Researcher: The site on our target, a STAS domain-containing protein from Streptomyces, mixes greasy side chains with charged ones across a helix, strands and loops. A nanobody has to bury the former without stranding the latter away from water.

The target sequence is MPPSYEPLHVEIVSLRDHVLVRVRGELDCDTGPDLFATLAPLAHHRVELDFSQVHFMDSTGLNILRSQRRASRQAGGDLCLRLYTPPVRRVLDVTRTFDYLTAPCDA

The starting nanobody is EVQLVESGGGLVQPGGSLRLSCAASDYISSFLFVGWYRQAPGKGREFVAAILSNGGTAYADSVKGRFTISRDNSKNTVYLQMNSLRAEDTAVYYCAALPSGRAYKPYWGQGTQVTVSS

Folding the sequences together gives this model.
């Protein structure tokens, strides 16, 4: 079967300085801009990503995560990948970004 | 469905000021955030500023100290006050909002052009 055409689904659990963002679906060049738009306003927050329902991620998705973690740390927050699936893990392993993205958020 | 309408763009001299407005068709207090993004020709869309449902604000480093985001719930409008404008601020400015609840992606406005030129 071809990949799902369902849009990326994002749910934000809003705490004051601590945010859980749950993501579901596929992360690629078509859905990436919406994730970027969701995460960019949260750079000052401690954001933990739950990708346990993300079953596909390509290089566009990876670049959004890497760039956002860097931007968040520069703004006084952080972003880390807390949960993931085997397909996502595989992308992180091949690109050698697993340790960087899954390292816990500070504080 | 939510509709967002940007206004207030235009041509301005370097060092000048503009105020952008984003009027929403639904109560803005029901959004997790309302934010501004911009896109210059040949470049990707970048984050400018946002106001969150709890009143917190966020700014890109390139605009911090020069731009101020605010909202007026009675008018269902979010504002971006842009001061000390520079040529590199030239772009189409887009408003985006993520509703509360089980929102699946932001709603986007159609954009308003800001041109900073002498």
């Amino acid at each position: 079967m071809p990949p799902s055409y369902e849009p990326l689904h994002v749910e934000i659990v809003s705490l004051r300085d601590h945010v859980l963002v749950r993501v579901r679906g596929e992360l690629d060049c078509d859905t990436g801009p919406d994730l970027f738009a969701t995460l960019a306003p949260l750079a000052h927050h401690r954001v933990e990503l739950d990708f346990s329902q993300v079953h596909f991620m390509d290089s566009t998705g990876l670049n959004i995560l890497r760039s956002q973690r860097r931007a968040s740390r520069q703004a006084g927050g952080d972003l880390c990948l807390r949960l993931y699936t085997p397909p996502v893990r595989r992308v992180l392993d091949v690109t050698r970004t697993f340790d960087y993205l899954t390292a816990p958020c500070d504080a | 469905e939510v509709q967002l309408v940007e206004s207030g763009g235009g041509l301005v001299q370097p060092g000048g000021s503009l105020r952008l407005s984003c009027a929403a068709s639904d109560y803005i207090s029901s959004f997790l955030f309302v934010g501004w993004y911009r896109q210059a020709p040949g470049k990707g869309r970048e984050f400018v500023a946002a106001i969150l449902s709890n009143g917190g604000t966020a700014y890109a480093d390139s605009v911090k100290g020069r731009f101020t985001i605010s909202r007026d719930n009675s008018k269902n409008t979010v504002y971006l006050q842009m001061n000390s404008l520079r040529a590199e601020d030239t772009a189409v400015y887009y408003c985006a909002a993520l509703p509360s609840g089980r929102a699946y992606k932001p709603y986007w406005g159609q954009g308003t052009q800001v041109t900073v030129s002498s």

Numbering runs sequentially along each chain, with no antibody scheme. How do the two meet?

Modeller: Nothing here has been made or assayed, so all structures and binding effects are predictions. The binder's F33, Y37, F47, A50, A58 and W108 cover the target's stretch from F36 to P41. Binder L32 and L98 meet target I12, while in CDR3, Y104 lies against target H9, and K105 and P106 against target D34.

Researcher: What does L32R/F33V do in CDR1?

Modeller: Predicted affinity is essentially unchanged. R32 keeps leucine's contact with target I12 and adds a hydrogen bond to its backbone. The smaller V33 still touches target P41 but loses T38. Gain and loss may cancel, and the starting design remains the current lead.

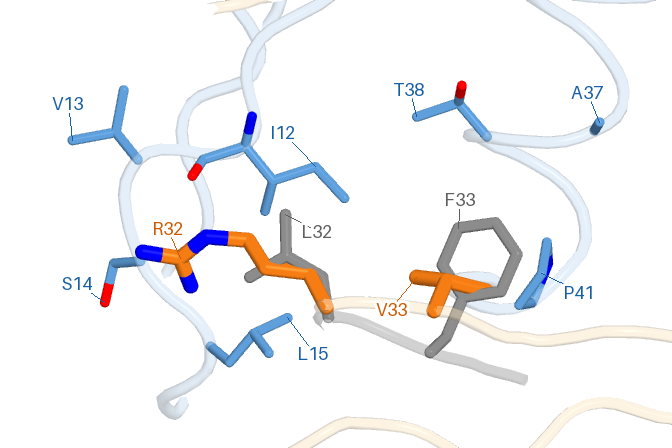
L32R/F33V near target I12, T38 and P41, with old side chains gray, new ones orange and target residues blue. The close-ups each come from a single predicted structure, whose polar contacts are dashed; the description keeps to bonds found in a majority of the models.

Researcher: And P106F in CDR3?

Modeller: It is predicted to destabilize the complex. Proline rests against target D34, and phenylalanine extends that contact to A37 and T38. The added contact doesn't explain the result, but proline's rigidity may help shape the loop.

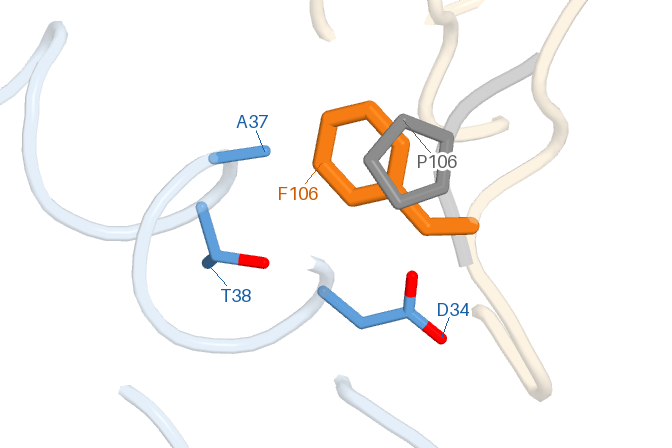
P106F beside target D34, A37 and T38.

Researcher: What about A103S/P106R, both in CDR3?

Modeller: This mutant is expected to be a much weaker binder. In the current lead, A103 grazes target V10 and P106 meets D34. Arginine might seem suited to that aspartate, but the mutant cannot be placed reliably, so neither substitution can be blamed individually.

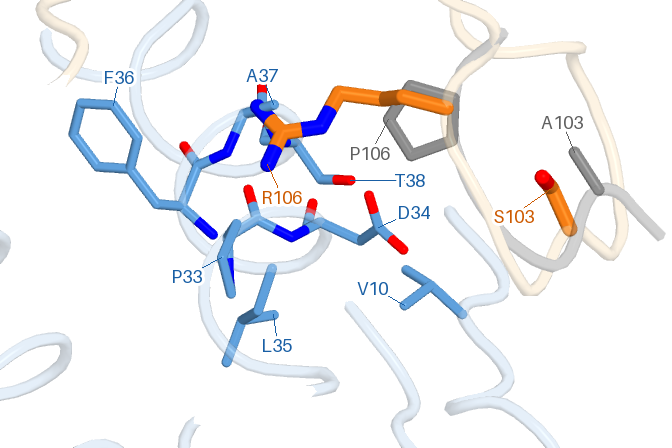
A103S/P106R overlaid on the current lead's pose, near target V10 and D34.

Researcher: How does F33T fare alone?

Modeller: Predicted affinity is lower. The phenyl ring spans target T38 and P41, whereas threonine hardly reaches P41. Binder L98, P106 and W108 pick up contacts along the helix, apparently without compensating. Valine is similar in size and was tolerated alongside L32R, so polarity may matter as well as reach.

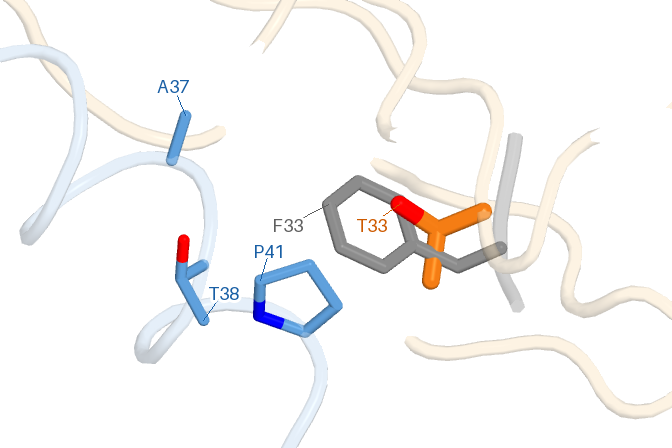
F33T beside target T38 and P41.

Researcher: Take L32D/A50F/Y104S, with a substitution in each CDR.

Modeller: That is predicted to destabilize the complex severely. The original residues meet target I12, P41 and H9, respectively, and the mutant has no dependable pose. A carboxylate beside isoleucine or a ring crowded into alanine's space could be costly, but the effects can't be separated.

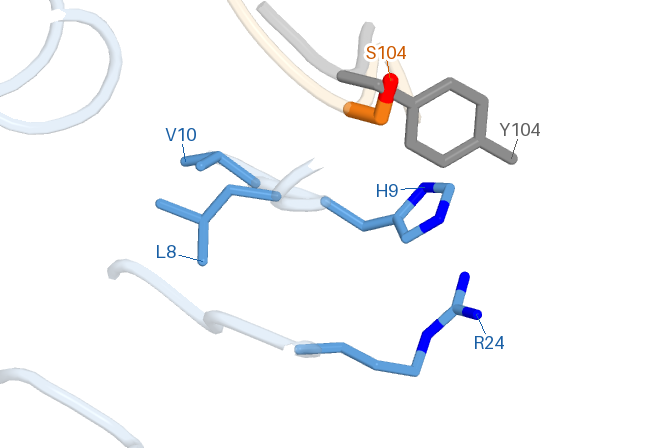
Y104S from this mutant, with target L8, H9 and V10.

Researcher: What happens with F33V/K105N?

Modeller: The pair is expected to reduce affinity sharply, and its placement is uncertain. It removes both the ring over target T38 and P41 and the positive charge beside D34. Since V33 was tolerated earlier, either K105N hurts or R32 was compensating there.

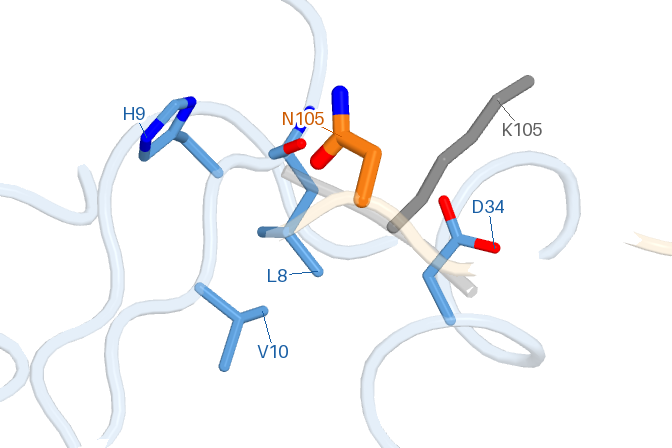
K105N from this mutant, with target H9 and D34.

Researcher: And F33L/Y59R, in CDR1 and CDR2?

Modeller: A weaker binder is expected. Leucine holds target P41 but loses T38, and binder position 59 makes no lasting contact with either side chain. A salt bridge appears between binder K105 and target D34, yet the mutant still falls short. Losing the ring is a plausible cause, though Y59R could act indirectly.

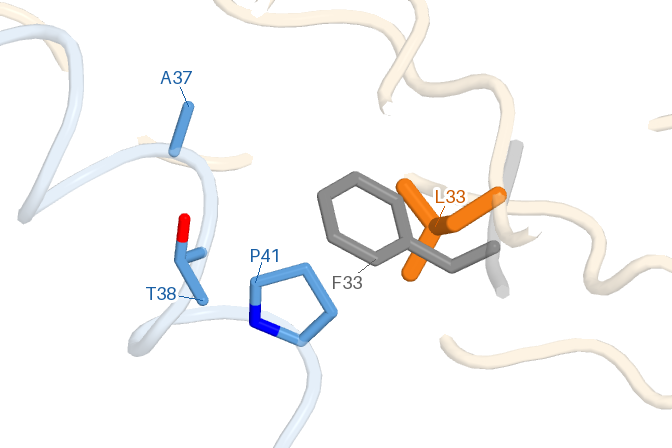
F33L from this mutant, beside target T38 and P41.

Researcher: What does L52F do in CDR2?

Modeller: It is predicted to stabilize the complex, and this mutant becomes the current lead. Leucine only brushes target P41 and H45, whereas phenylalanine settles against P41 and L42. The broader ring probably buries more of this nonpolar patch. Binder K105 also forms a salt bridge with target D34.

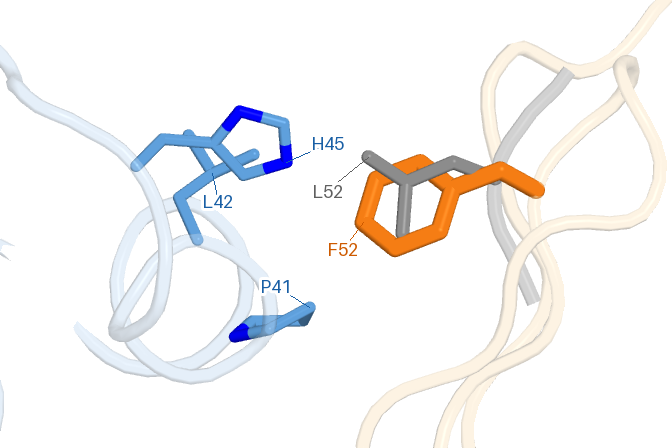
L52F beside target P41, L42 and H45.

Researcher: With F52 in place, how about A103F in CDR3?

Modeller: Predicted affinity is higher, so F103 joins the current lead. Alanine's link to the target is a backbone hydrogen bond with V10. Phenylalanine instead lies across target H9, V10, E11, R22 and R24. Long charged side chains have nonpolar stems, which likely give the ring a platform on these strands. Binder L98 also gains target V10, while K105 slips away from D34.

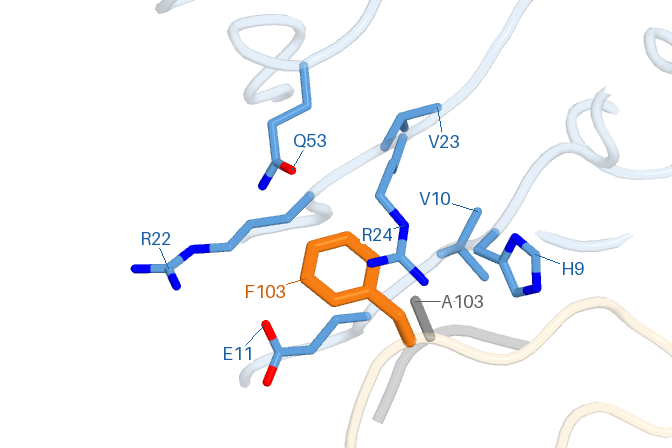
A103F with target H9, V10, E11, R22 and R24.

Researcher: What comes of F33P/A58V/R102Q, spread over the CDRs?

Modeller: It is expected to be a far weaker binder. P33 retains target P41 but not T38, V58 skims P41 and H44, and Q102 stays as marginal as arginine was. Binder L98 shifts from target V10 and I12 to A37 and T38. Proline may distort CDR1 and loosen the grip on the strand, but it isn't tested alone.

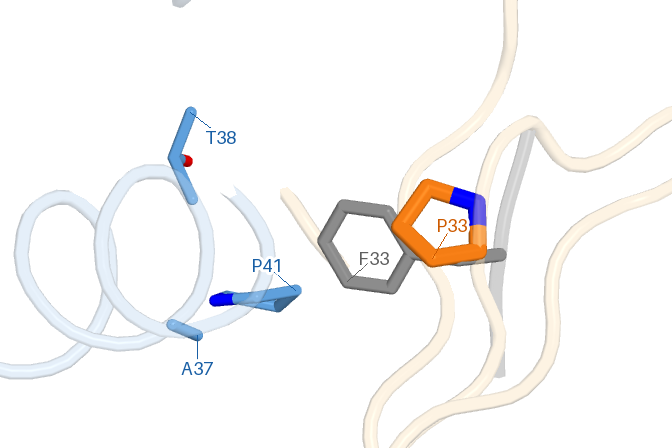
F33P from this mutant, near target T38 and P41.

Researcher: And F103H/K105Y/P106K, all within CDR3?

Modeller: Predicted affinity is much lower, and no trustworthy pose emerges. The mutant replaces the phenyl ring on the target's strands, a lysine loosely near P7 to H9, and the proline beside D34. Each replacement of P106 has accompanied a predicted loss, though only P106F isolates the position.

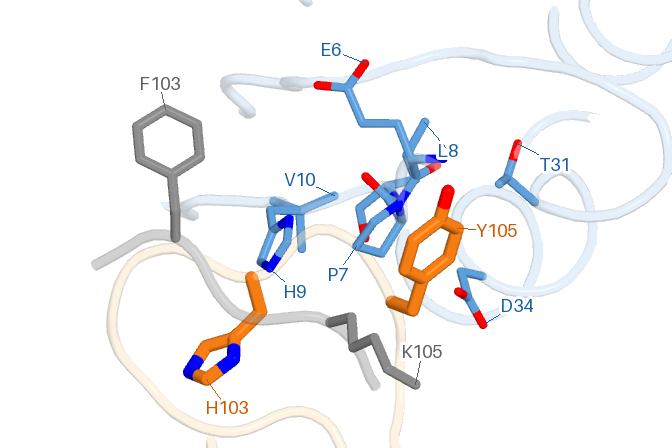
F103H/K105Y from this mutant, overlaid on the current lead's pose near target H9, V10 and D34.

Researcher: What about K105R by itself?

Modeller: No appreciable change in affinity is predicted. Arginine makes firmer contact with target P7 and H9, which lysine only grazes. Both are long and positive, and they seem interchangeable here. The current lead keeps K105.

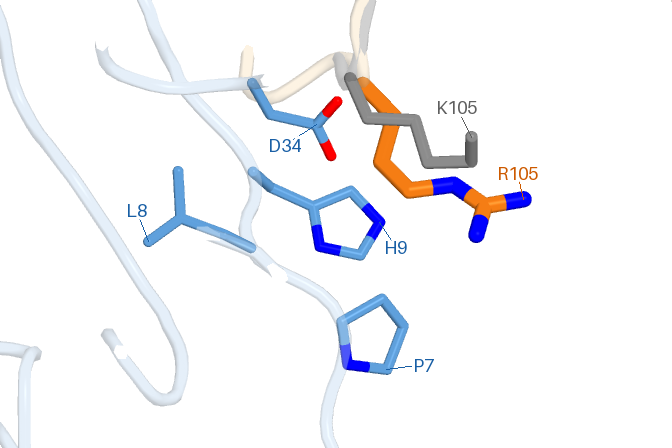
K105R near target P7, H9 and D34.

Researcher: What if F52Y adds a hydroxyl in CDR2?

Modeller: That is expected to reduce affinity. Tyrosine keeps target P41 and hydrogen-bonds to its backbone, but gives up L42. The new bond probably doesn't repay the lost nonpolar contact and the cost of pulling a hydroxyl out of water.

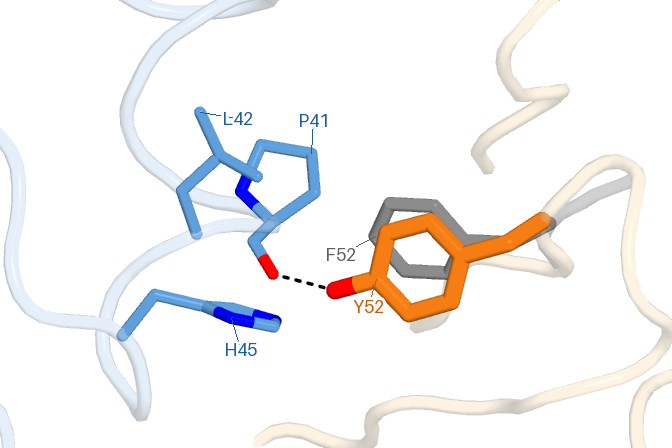
F52Y beside target P41, L42 and H45.

Researcher: How does F103H behave on its own?

Modeller: It is predicted to destabilize the complex. Of phenylalanine's partners, histidine keeps only target H9, to which its backbone also hydrogen-bonds. Binder L98 loses target V10, and W108 loses P33, although K105 regains D34. A smaller, more polar ring apparently covers the strands less well.

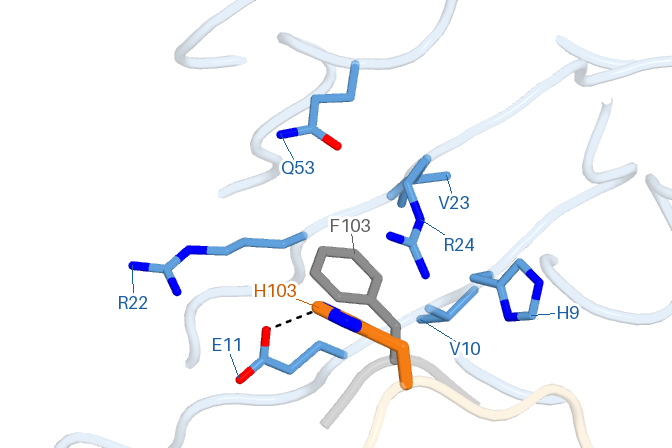
F103H with target H9, V10, E11, R22 and R24.

Researcher: Consider F33A/F52L/L98A, one in each CDR.

Modeller: Expect a much weaker binder, with no well-defined pose. All three side chains shrink, from residues that cover target T38 and P41, P41 and L42, and V10 and I12, respectively. Nonpolar burial probably suffers on both helix and strand.

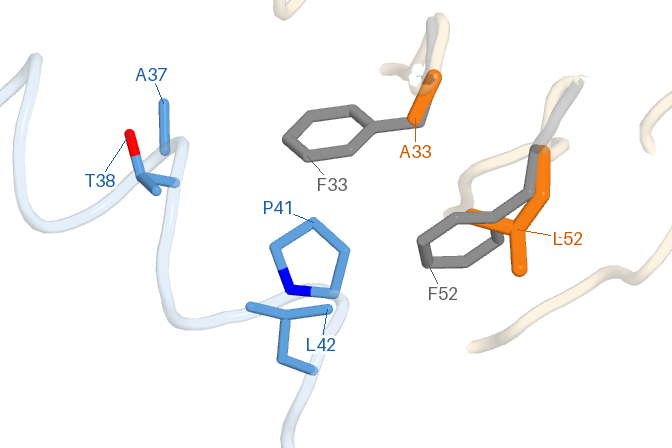
F33A/F52L from this mutant, overlaid on the current lead's pose near target T38, P41 and L42.

Researcher: What about F33M/G101S/K105R, in CDR1 and CDR3?

Modeller: Predicted affinity is lower. Methionine keeps target P41 without T38, and S101 loses glycine's faint contact with E11. R105 meets target P7 and H9 and forms a salt bridge with D34. However, binder L98 leaves target V10 and I12 for T38, and binder R102 nears the like-charged target R22. K105R alone was neutral, so suspicion falls on the other substitutions.

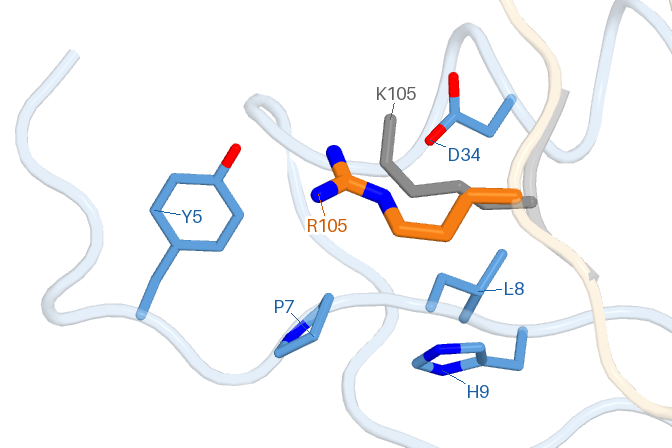
K105R from this mutant, with target P7, H9 and D34.

Researcher: And L32Y/L98I, again in CDR1 and CDR3?

Modeller: The pair is expected to enhance affinity, and both enter the current lead. Y32 preserves leucine's contact with target I12 and adds a hydrogen bond to S14. I98 keeps I12 and trades V10 for T38, while binder P106 picks up V10. Tyrosine plausibly suits a spot where nonpolar and polar residues adjoin, but neither substitution can claim sole credit.

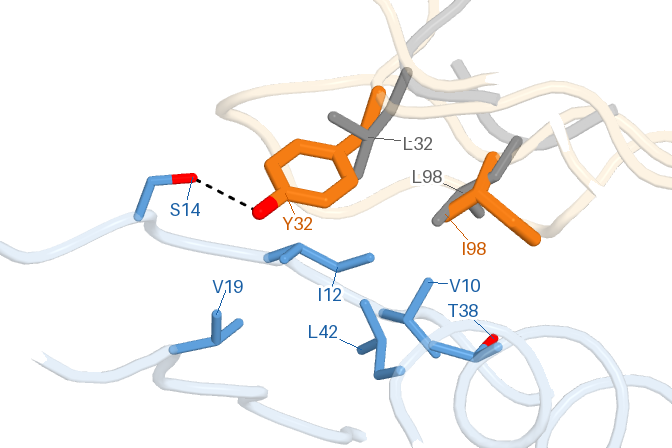
L32Y/L98I with target V10, I12, S14 and T38.

Researcher: What does R102G/Y104S do in CDR3?

Modeller: Predicted affinity stays about level, so the current lead stands. Binder position 102 remains peripheral, and S104 only brushes target L8, H9 and D34, without tyrosine's backbone hydrogen bond to V10. Binder F103 trades side-chain contact with H9 and E11 for T38 and a backbone bond to H9. I98 loses target I12, while A58 gains P41. These shifts may balance out.

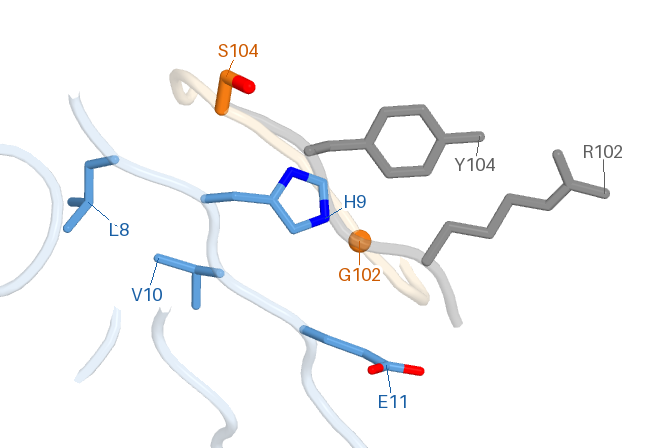
R102G/Y104S near target L8, H9, V10 and E11.

Researcher: And P99R/Y104S/K105R, in the same loop?

Modeller: This mutant is expected to be a stronger binder and becomes the current lead. R99, like proline, makes no persistent target contact. S104 keeps the backbone hydrogen bond with target V10, R105 firms up against P7, and binder I98 returns from T38 to V10. These small changes don't clearly explain the gain. K105R alone and Y104S with R102G were neutral, so P99R or the combination may act through loop shape.

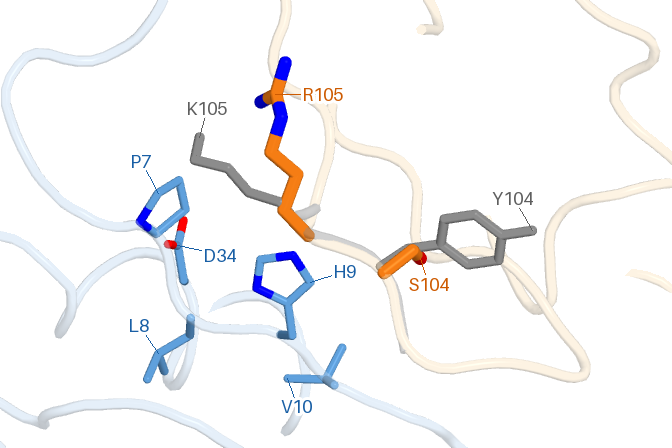
Y104S/K105R from this mutant, with target P7, H9 and V10.

Researcher: Which design comes out best overall?

Modeller: That last mutant, carrying L32Y/L52F/L98I/P99R/A103F/Y104S/K105R. Its predicted affinity is far higher than the starting design's, and its interface is modelled with confidence.

Its sequence is EVQLVESGGGLVQPGGSLRLSCAASDYISSFYFVGWYRQAPGKGREFVAAIFSNGGTAYADSVKGRFTISRDNSKNTVYLQMNSLRAEDTAVYYCAAIRSGRFSRPYWGQGTQVTVSS

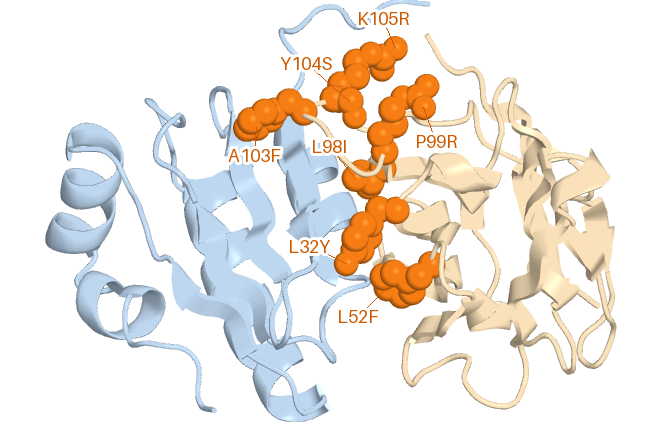
The final complex, with the target pale blue, the binder pale orange and side chains that differ from the start as orange spheres.

Researcher: So what does this target want from a binder?

Modeller: The predictions favor nonpolar cover over two patches. Around the target's helix, binder F33 spans T38 and P41, and F52 reaches P41, L42 and H45. Binder Y37, F47, A50 and W108 complete that surface, though none is varied alone. On the strands, phenylalanine at binder position 103 covers target H9 to E11 and R22 to R24. The phenylalanines at 52 and 103 have the clearest support, each improving predicted affinity by itself.

Beside them, the predictions favor Y32 together with I98, covering target I12 and V10 and hydrogen-bonding to S14. Binder position 104 works through its backbone and can be small, 105 accepts lysine or arginine, and 106 is best left as proline.

They argue against more polar rings at 52 or 103, and against shrinking F33, which is tolerated only alongside L32R. An extra hydrogen bond or salt bridge is not expected to be enough when nonpolar contact is given up for it.